# Substitutions in a nanobody against a nucleotidyltransferase domain-containing protein

The target is a nucleotidyltransferase domain-containing protein.

Target sequence: MPENSSIFENSLRQLKETVIETFSDEDVYVILFGSRARGDFSHTSDIDVGILPRRPYNRKKLTLLREKIDDLNIPYSVDVVDISNVSDAFREKVMEEGIVWKNWR

Starting nanobody, numbered sequentially along the chain: QVQLQESGGGLVQPGGSLRLSCAASGFTIRYMVMSWVRQAPGEGREWVSDIAPFDGETFYADSVKGRFTIARDNVKNTLYLLMDSLKSDDTAVYYCARSLLALLEDLSYIDHWGQGTQVTVSS

All structures and outcomes here are computed rather than measured, with a model's score for the interface standing in for binding.

## Step 1: R98P

R98P, in CDR3, weakens predicted binding. The binder's Arg98 forms a salt bridge with target Asp88, whereas the proline variant cannot be placed reliably on the target. Proline removes the positive charge and restricts the backbone at the base of the loop, and either effect could be responsible. The starting design remains the template.

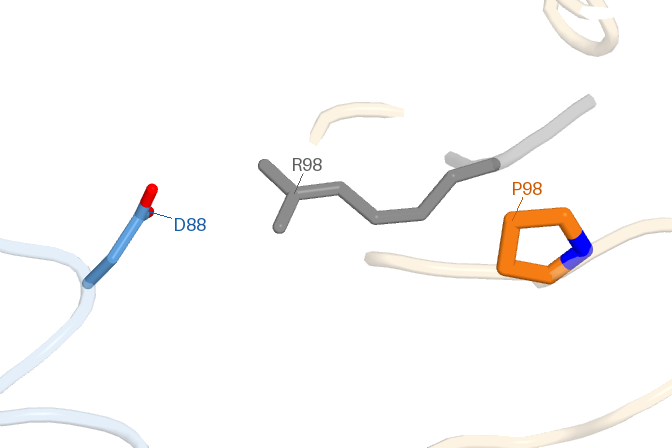
R98P near target Asp88, with the old side chain gray, the new one orange and the target in blue. Each close-up shows one of several predicted models, with close polar atoms joined by dashes; the text counts only contacts that most of the models share.

## Step 2: Y31R/F59Y/L104S

Computed binding goes down with Y31R/F59Y/L104S, which alters all three CDRs. In the template, Tyr31 rests against target Glu92, Met95 and Glu96, Phe59 meets target Arg54, and Leu104 grazes target Arg54 and Arg55. The variant has no dependable binding geometry and is set aside, with no single substitution identifiable as the cause.

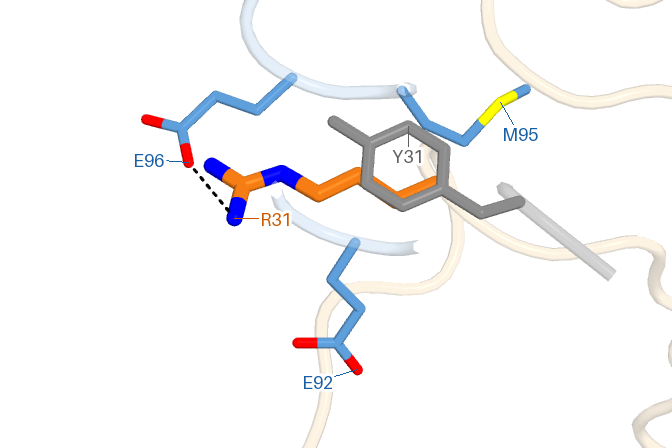
Y31R with target Glu92, Met95 and Glu96.

## Step 3: L101E

L101E, in CDR3, is predicted to destabilize the complex and is dropped. Leu101 lies along the target loop from Pro53 to Pro56, and with glutamate the docking becomes uncertain. Although this loop includes Arg54 and Arg55, it appears to favor nonpolar packing here over an opposing charge.

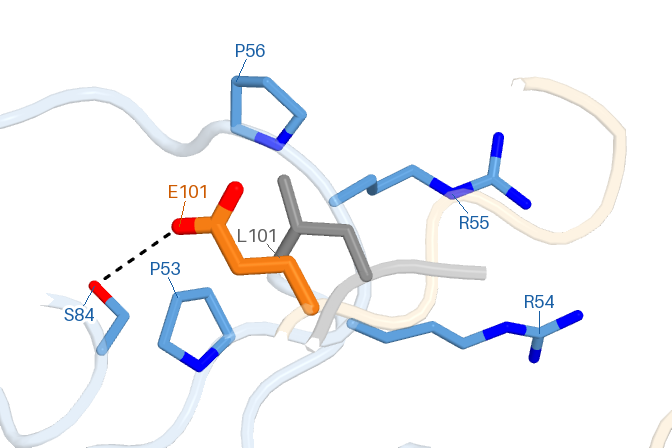
L101E beside the target's Pro53 to Pro56 loop and Ser84.

## Step 4: L103G

L103G, also in CDR3, is superior by the score. Neither leucine nor glycine touches the target consistently, and the binder's Leu101 loses its packing against target Pro56, so the contacts do not explain the gain. Glycine may let the loop bend more comfortably. Gly103 enters the template.

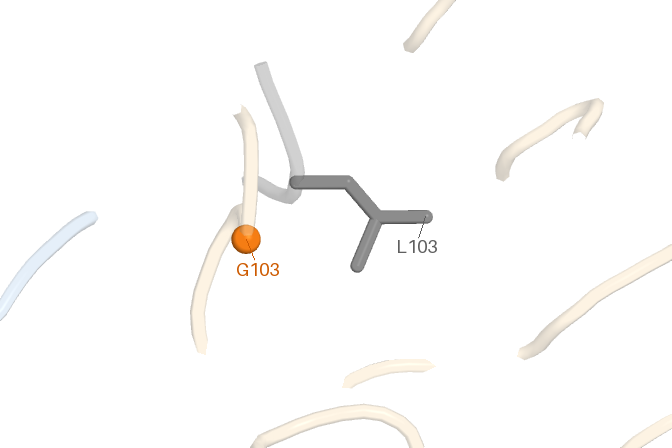
L103G, with no target residue near enough to draw.

## Step 5: Y31R

Made alone, Y31R in CDR1 lowers computed binding. Tyr31 covers Glu92, Met95 and Glu96 on a target helix, while the arginine variant finds no convincing position. An aromatic face probably suits the methionine and the glutamates' hydrocarbon stems better than a flexible, charged chain does. Tyr31 stays.

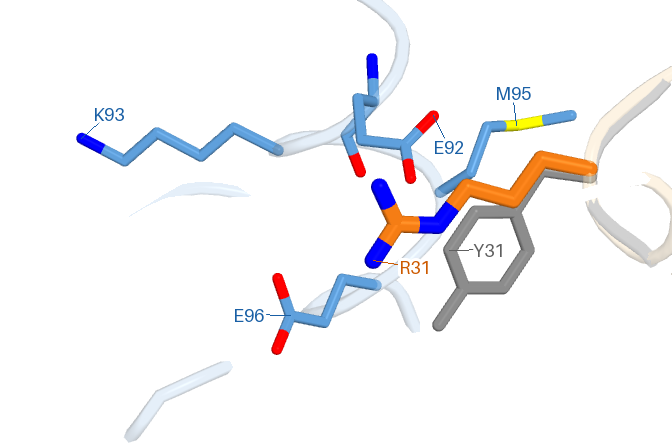
Y31R overlaid on the template's pose, with target Glu92, Lys93, Met95 and Glu96.

## Step 6: F54Y

F54Y, in CDR2, leaves predicted binding about the same. Both rings contact target Tyr29, Met95 and Val100. The added hydroxyl hydrogen-bonds to the backbone of Met95, while the binder's Leu104 loses contact with target Arg54. A new hydrogen bond need not bring a net gain, since polar groups give up water to form it. The template keeps Phe54.

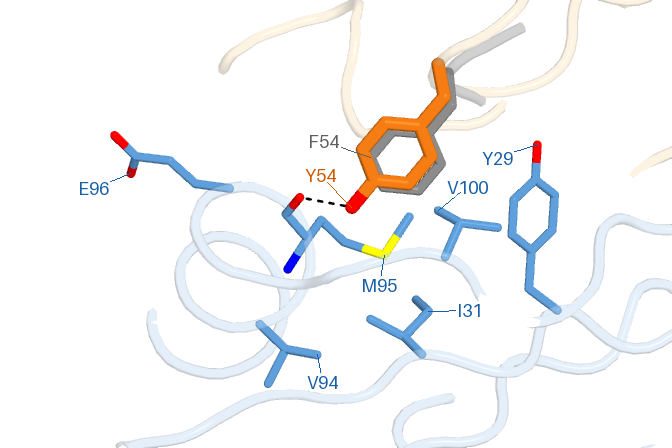
F54Y among target residues including Tyr29, Met95 and Val100.

## Step 7: P53L

P53L, in CDR2, is inferior by the score and is not retained. The binder's Pro53 nestles against target Tyr29, Met95 and Trp104, and its backbone hydrogen-bonds to Tyr29. Leucine leaves the modelled complex poorly defined, suggesting that the compact proline ring helps shape the loop for this surface.

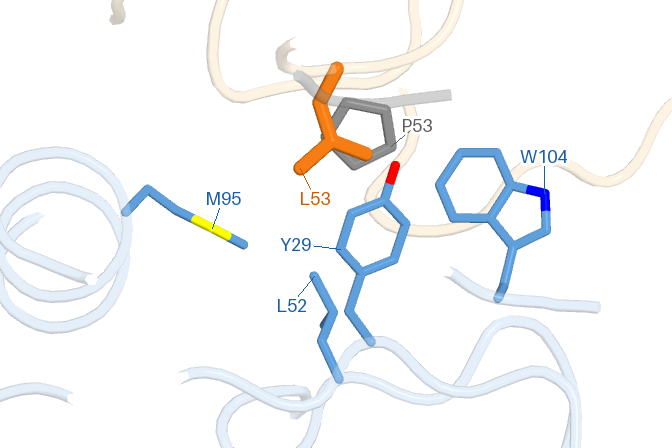
P53L with target Tyr29, Leu52, Met95 and Trp104.

## Step 8: A102Y

Predicted binding is weaker with A102Y in CDR3. Ala102 touches target Arg54, and their backbones share a hydrogen bond. Such a close approach may leave little room for a ring, although the variant's placement is too uncertain to show a clash. Alanine is retained.

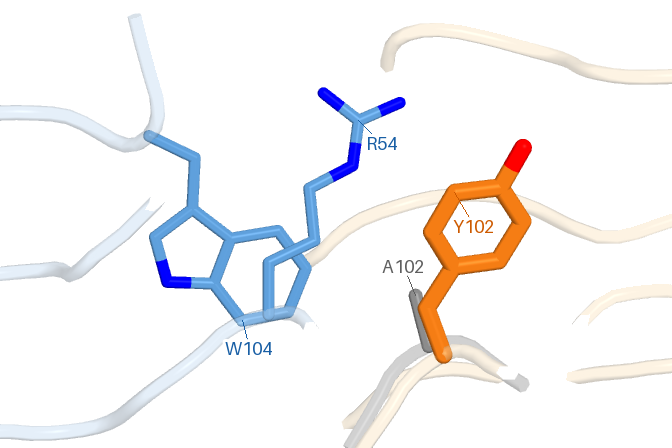
A102Y near target Arg54 and Trp104.

## Step 9: L101Y

Computed binding goes up with L101Y. In the template, Leu101 reaches only target Pro53 and Arg54, but tyrosine extends to Arg55 and Pro56 as well. Its broad ring plausibly fits the prolines and arginine stems of this loop. Elsewhere, the backbone of binder Thr28 gains a hydrogen bond to target Glu92, and binder Leu104 shifts from target Arg54 to Arg55. Tyr101 is carried forward.

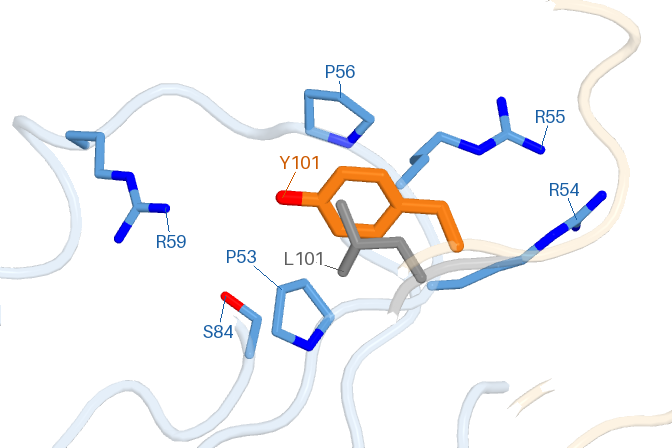
L101Y with target Pro53 to Pro56, Arg59 and Ser84.

## Step 10: Y101M

Y101M is predicted to destabilize the complex. Methionine spans the same target residues, Pro53 to Pro56, but binder Asp55 loses a hydrogen bond to target Asn103, and binder Leu104 leaves target Arg55. A flexible chain may cover the loop less effectively than a rigid ring. Tyr101 stays.

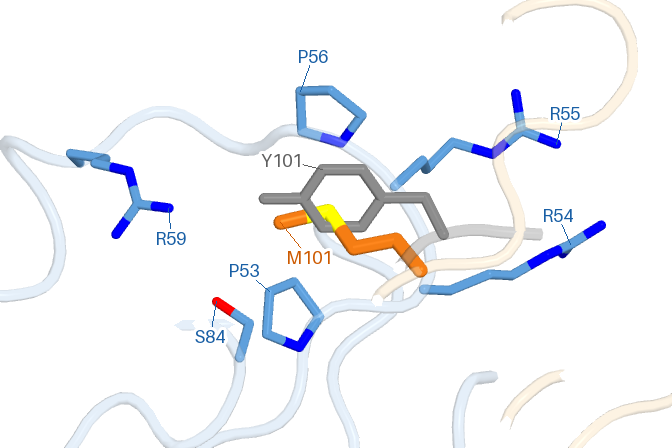
Y101M with target Pro53 to Pro56, Arg59 and Ser84.

## Step 11: Y31N/A52N/G103W

Y31N/A52N/G103W makes predicted binding far weaker and is discarded. In the template, Tyr31 lies on the target helix, Ala52 in CDR2 sits against target Trp104, and Gly103 only brushes target Arg54. No credible arrangement emerges for the variant. Polar groups at packing sites and added bulk in CDR3 could both contribute, but their effects cannot be separated.

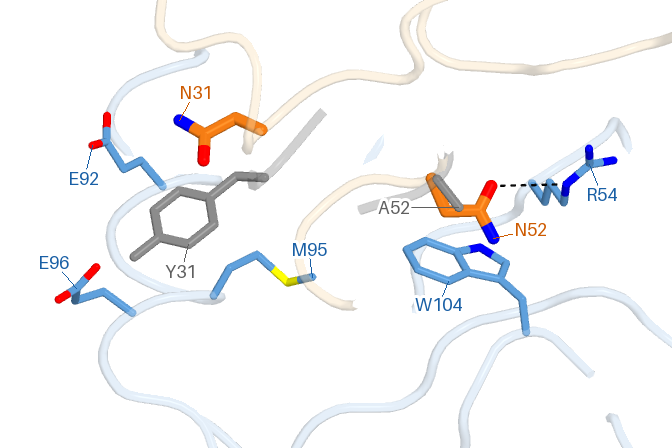
Y31N and A52N with target Arg54, Glu92, Met95, Glu96 and Trp104.

## Step 12: L100P

With L100P in CDR3, computed binding goes down. Leu100 lightly touches target Pro53 and Ser84, whereas proline settles against Ser84. Meanwhile, binder Ala102 parts from target Trp104, and binder Asp55 loses its hydrogen bond to target Asn103. The constrained backbone may gain local contact at the expense of the wider fit. Leu100 is kept.

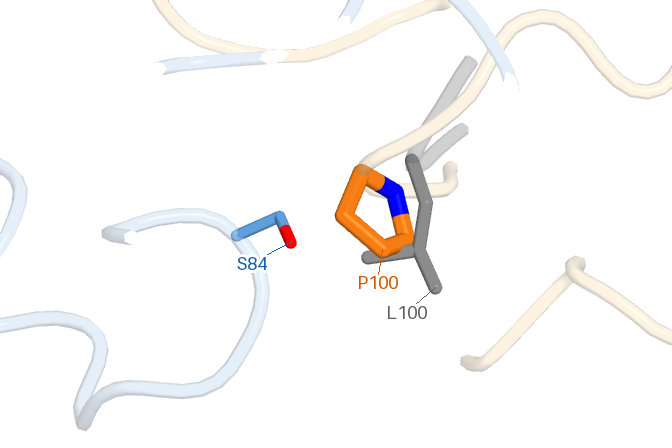
L100P next to target Ser84.

## Step 13: F54L

F54L is far superior by the score. Leucine preserves the packing against target Tyr29 and Met95 while giving up phenylalanine's contact with Ile31. The neighboring binder residue, Asp55, gains backbone and side-chain hydrogen bonds to Tyr29, and binder Arg98 is no longer close to the like charge of target Arg91. The smaller side chain probably lets the nanobody seat better. Leu54 joins the template.

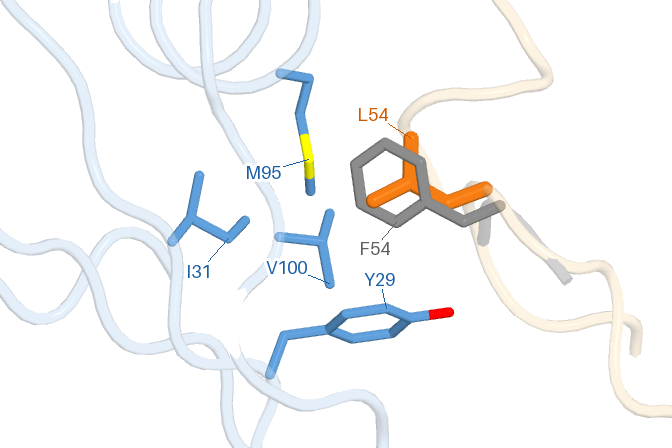
F54L with target Tyr29, Ile31, Met95 and Val100.

## Step 14: T28N/Y31M/Y101F

Predicted binding is weaker for T28N/Y31M/Y101F, so the template stands. Thr28 in CDR1 hydrogen-bonds to target Glu92 through both backbone and side chain, whereas asparagine hardly reaches it. Met31 and Phe101 keep the tyrosines' packing partners, but binder Asp55 loses its backbone hydrogen bond to target Tyr29. The lost bonds offer a plausible explanation, though no substitution is isolated.

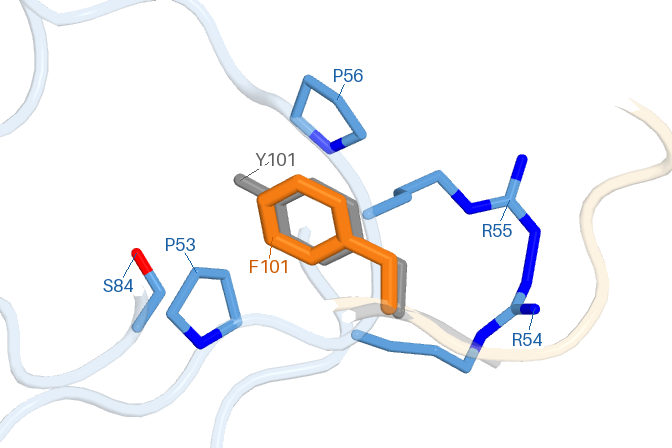
Y101F beside target Pro53 to Pro56 and Ser84.

## Step 15: P53L

On the current template, P53L again lowers computed binding. Leucine contacts target Tyr29 and Leu52 but lacks proline's backbone hydrogen bond to Tyr29 and its packing against Trp104. Its CDR2 neighbors rearrange: Ala52 moves from target Trp104 to Arg54, and Glu57 loses a salt bridge with target Arg105. This supports a loop-shaping role for the proline, which is retained.

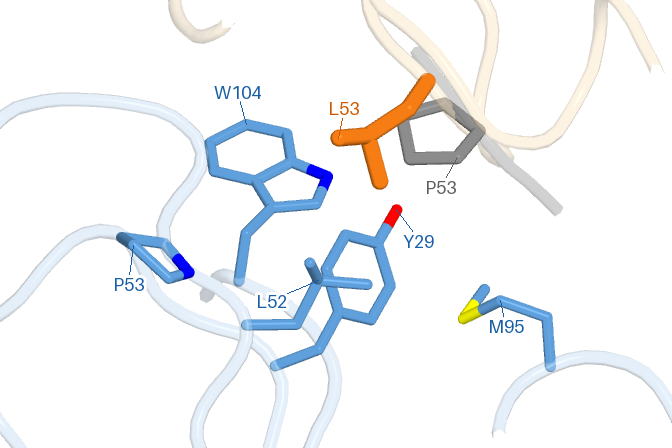
P53L among target Tyr29, Leu52, Pro53, Met95 and Trp104.

## Step 16: Y31F

Y31F is about level with the template by the score. Phenylalanine covers target Glu92, Met95 and Glu96 just as tyrosine does. Taken with the arginine result, this suggests that the ring matters more than its hydroxyl. Tyr31 remains.

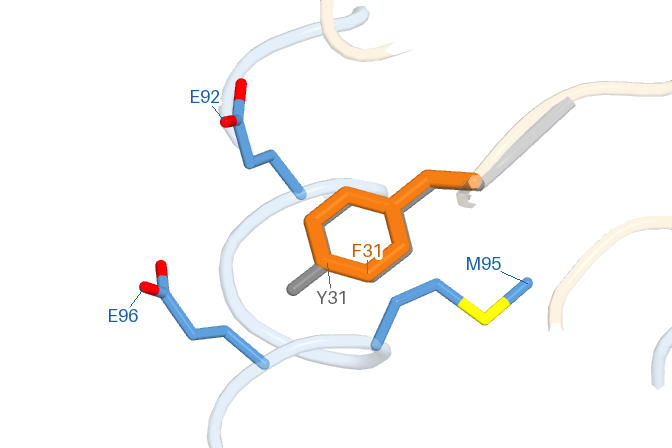
Y31F with target Glu92, Met95 and Glu96.

## Step 17: A102K

A102K is predicted to destabilize the complex greatly and is rejected. Lysine keeps the hydrogen bond to the backbone of target Arg54, but places a positive charge beside that arginine and loses alanine's contact with target Trp104. Binder Phe59 also parts from Trp104, and Asp55 loses hydrogen bonds to the target. Since uncharged tyrosine also fares poorly here, bulk is a likely problem, compounded by repulsion.

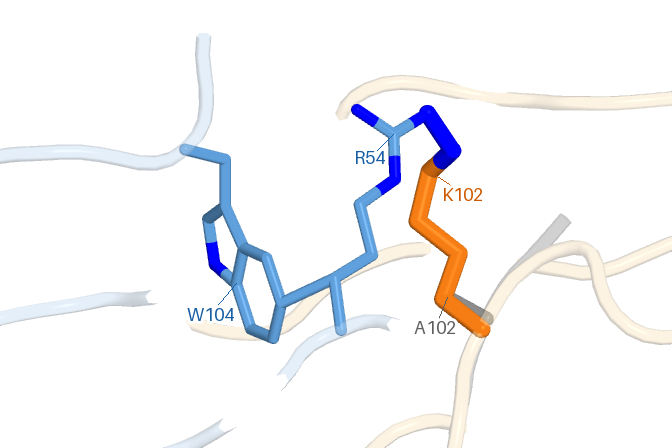
A102K near target Arg54 and Trp104.

## Step 18: D55P

D55P, in CDR2, is inferior by the score. Asp55 hydrogen-bonds to target Tyr29 and Asn103 and forms a salt bridge with Arg105, while proline merely leans on Tyr29. Binder Leu54 acquires a backbone hydrogen bond to Tyr29 but stops packing against it and Met95. Lacking both a backbone NH and a polar side chain, proline seems unable to support this network. The template is unchanged.

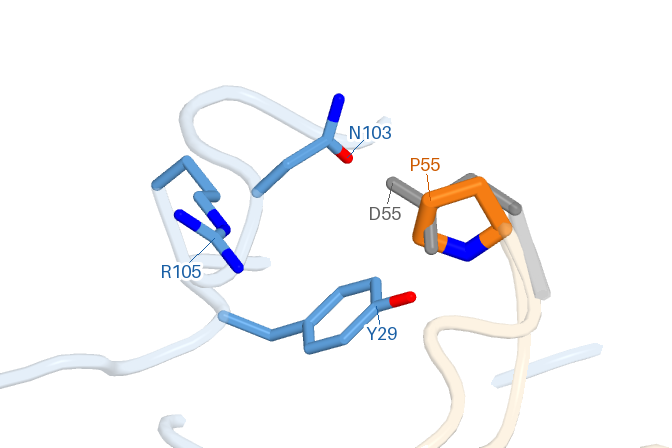
D55P with target Tyr29, Asn103 and Arg105.

## Step 19: D55H/F59W/L104V

Predicted binding is stronger with D55H/F59W/L104V. His55 gives up the salt bridge to target Arg105 and the hydrogen bond to Asn103, but stays hydrogen-bonded to Tyr29 and packs against Tyr29, Asn103 and Trp104. Like the residues they replace, Trp59 contacts target Arg54 and Trp104, and Val104 contacts target Arg55. Added ring surface in CDR2 may help, but the gain belongs to the set, and all three are adopted.

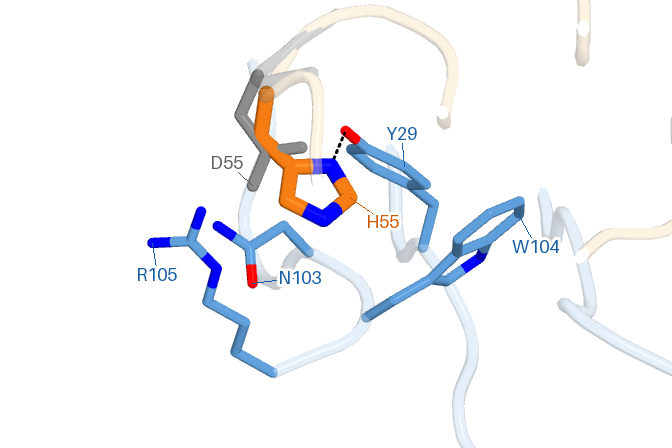
D55H with target Tyr29, Asn103, Trp104 and Arg105.

## The resulting design

The best design of the series carries F54L/D55H/F59W/L101Y/L103G/L104V, and its predicted binding is far stronger than that of the start, with a confidently modelled interface.

Final sequence: QVQLQESGGGLVQPGGSLRLSCAASGFTIRYMVMSWVRQAPGEGREWVSDIAPLHGETWYADSVKGRFTIARDNVKNTLYLLMDSLKSDDTAVYYCARSLYAGVEDLSYIDHWGQGTQVTVSS

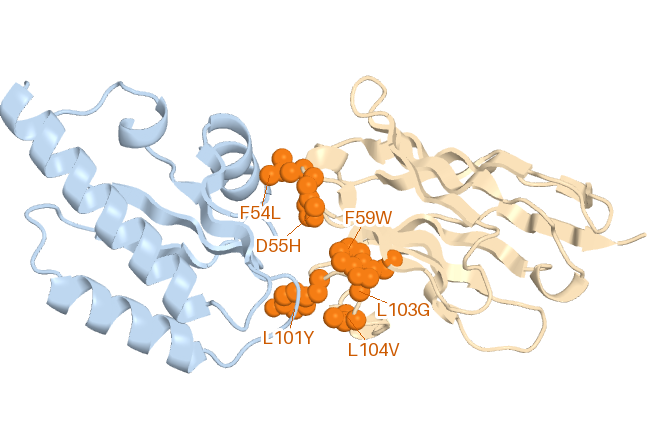
The whole final complex, with the target pale blue, the binder pale orange and side chains that differ from the start as orange spheres.

## What this target wants from a binder

Against the target helix, the predictions favor an aromatic ring at binder position 31, either tyrosine or phenylalanine, and Arg98 paired with target Asp88. Thr28 supplies hydrogen bonds to target Glu92, though its contribution is not tested alone.

Around target Tyr29, Met95 and Trp104, they favor a CDR2 with proline at 53, leucine over an aromatic ring at 54, and a hydrogen-bonding residue at 55. His55, Trp59 and the CDR3 residue Val104 are supported only as a group.

Along the target's Pro53 to Pro56 loop, they favor a CDR3 with tyrosine at 101, a small alanine at 102 and glycine at 103.

The changes to avoid, by these predictions, are bulk or positive charge at binder position 102, proline at 55, 98 or 100, and charged replacements for packing residues. Arg31 and Glu101 both lower computed binding, even with opposite charges nearby on the target.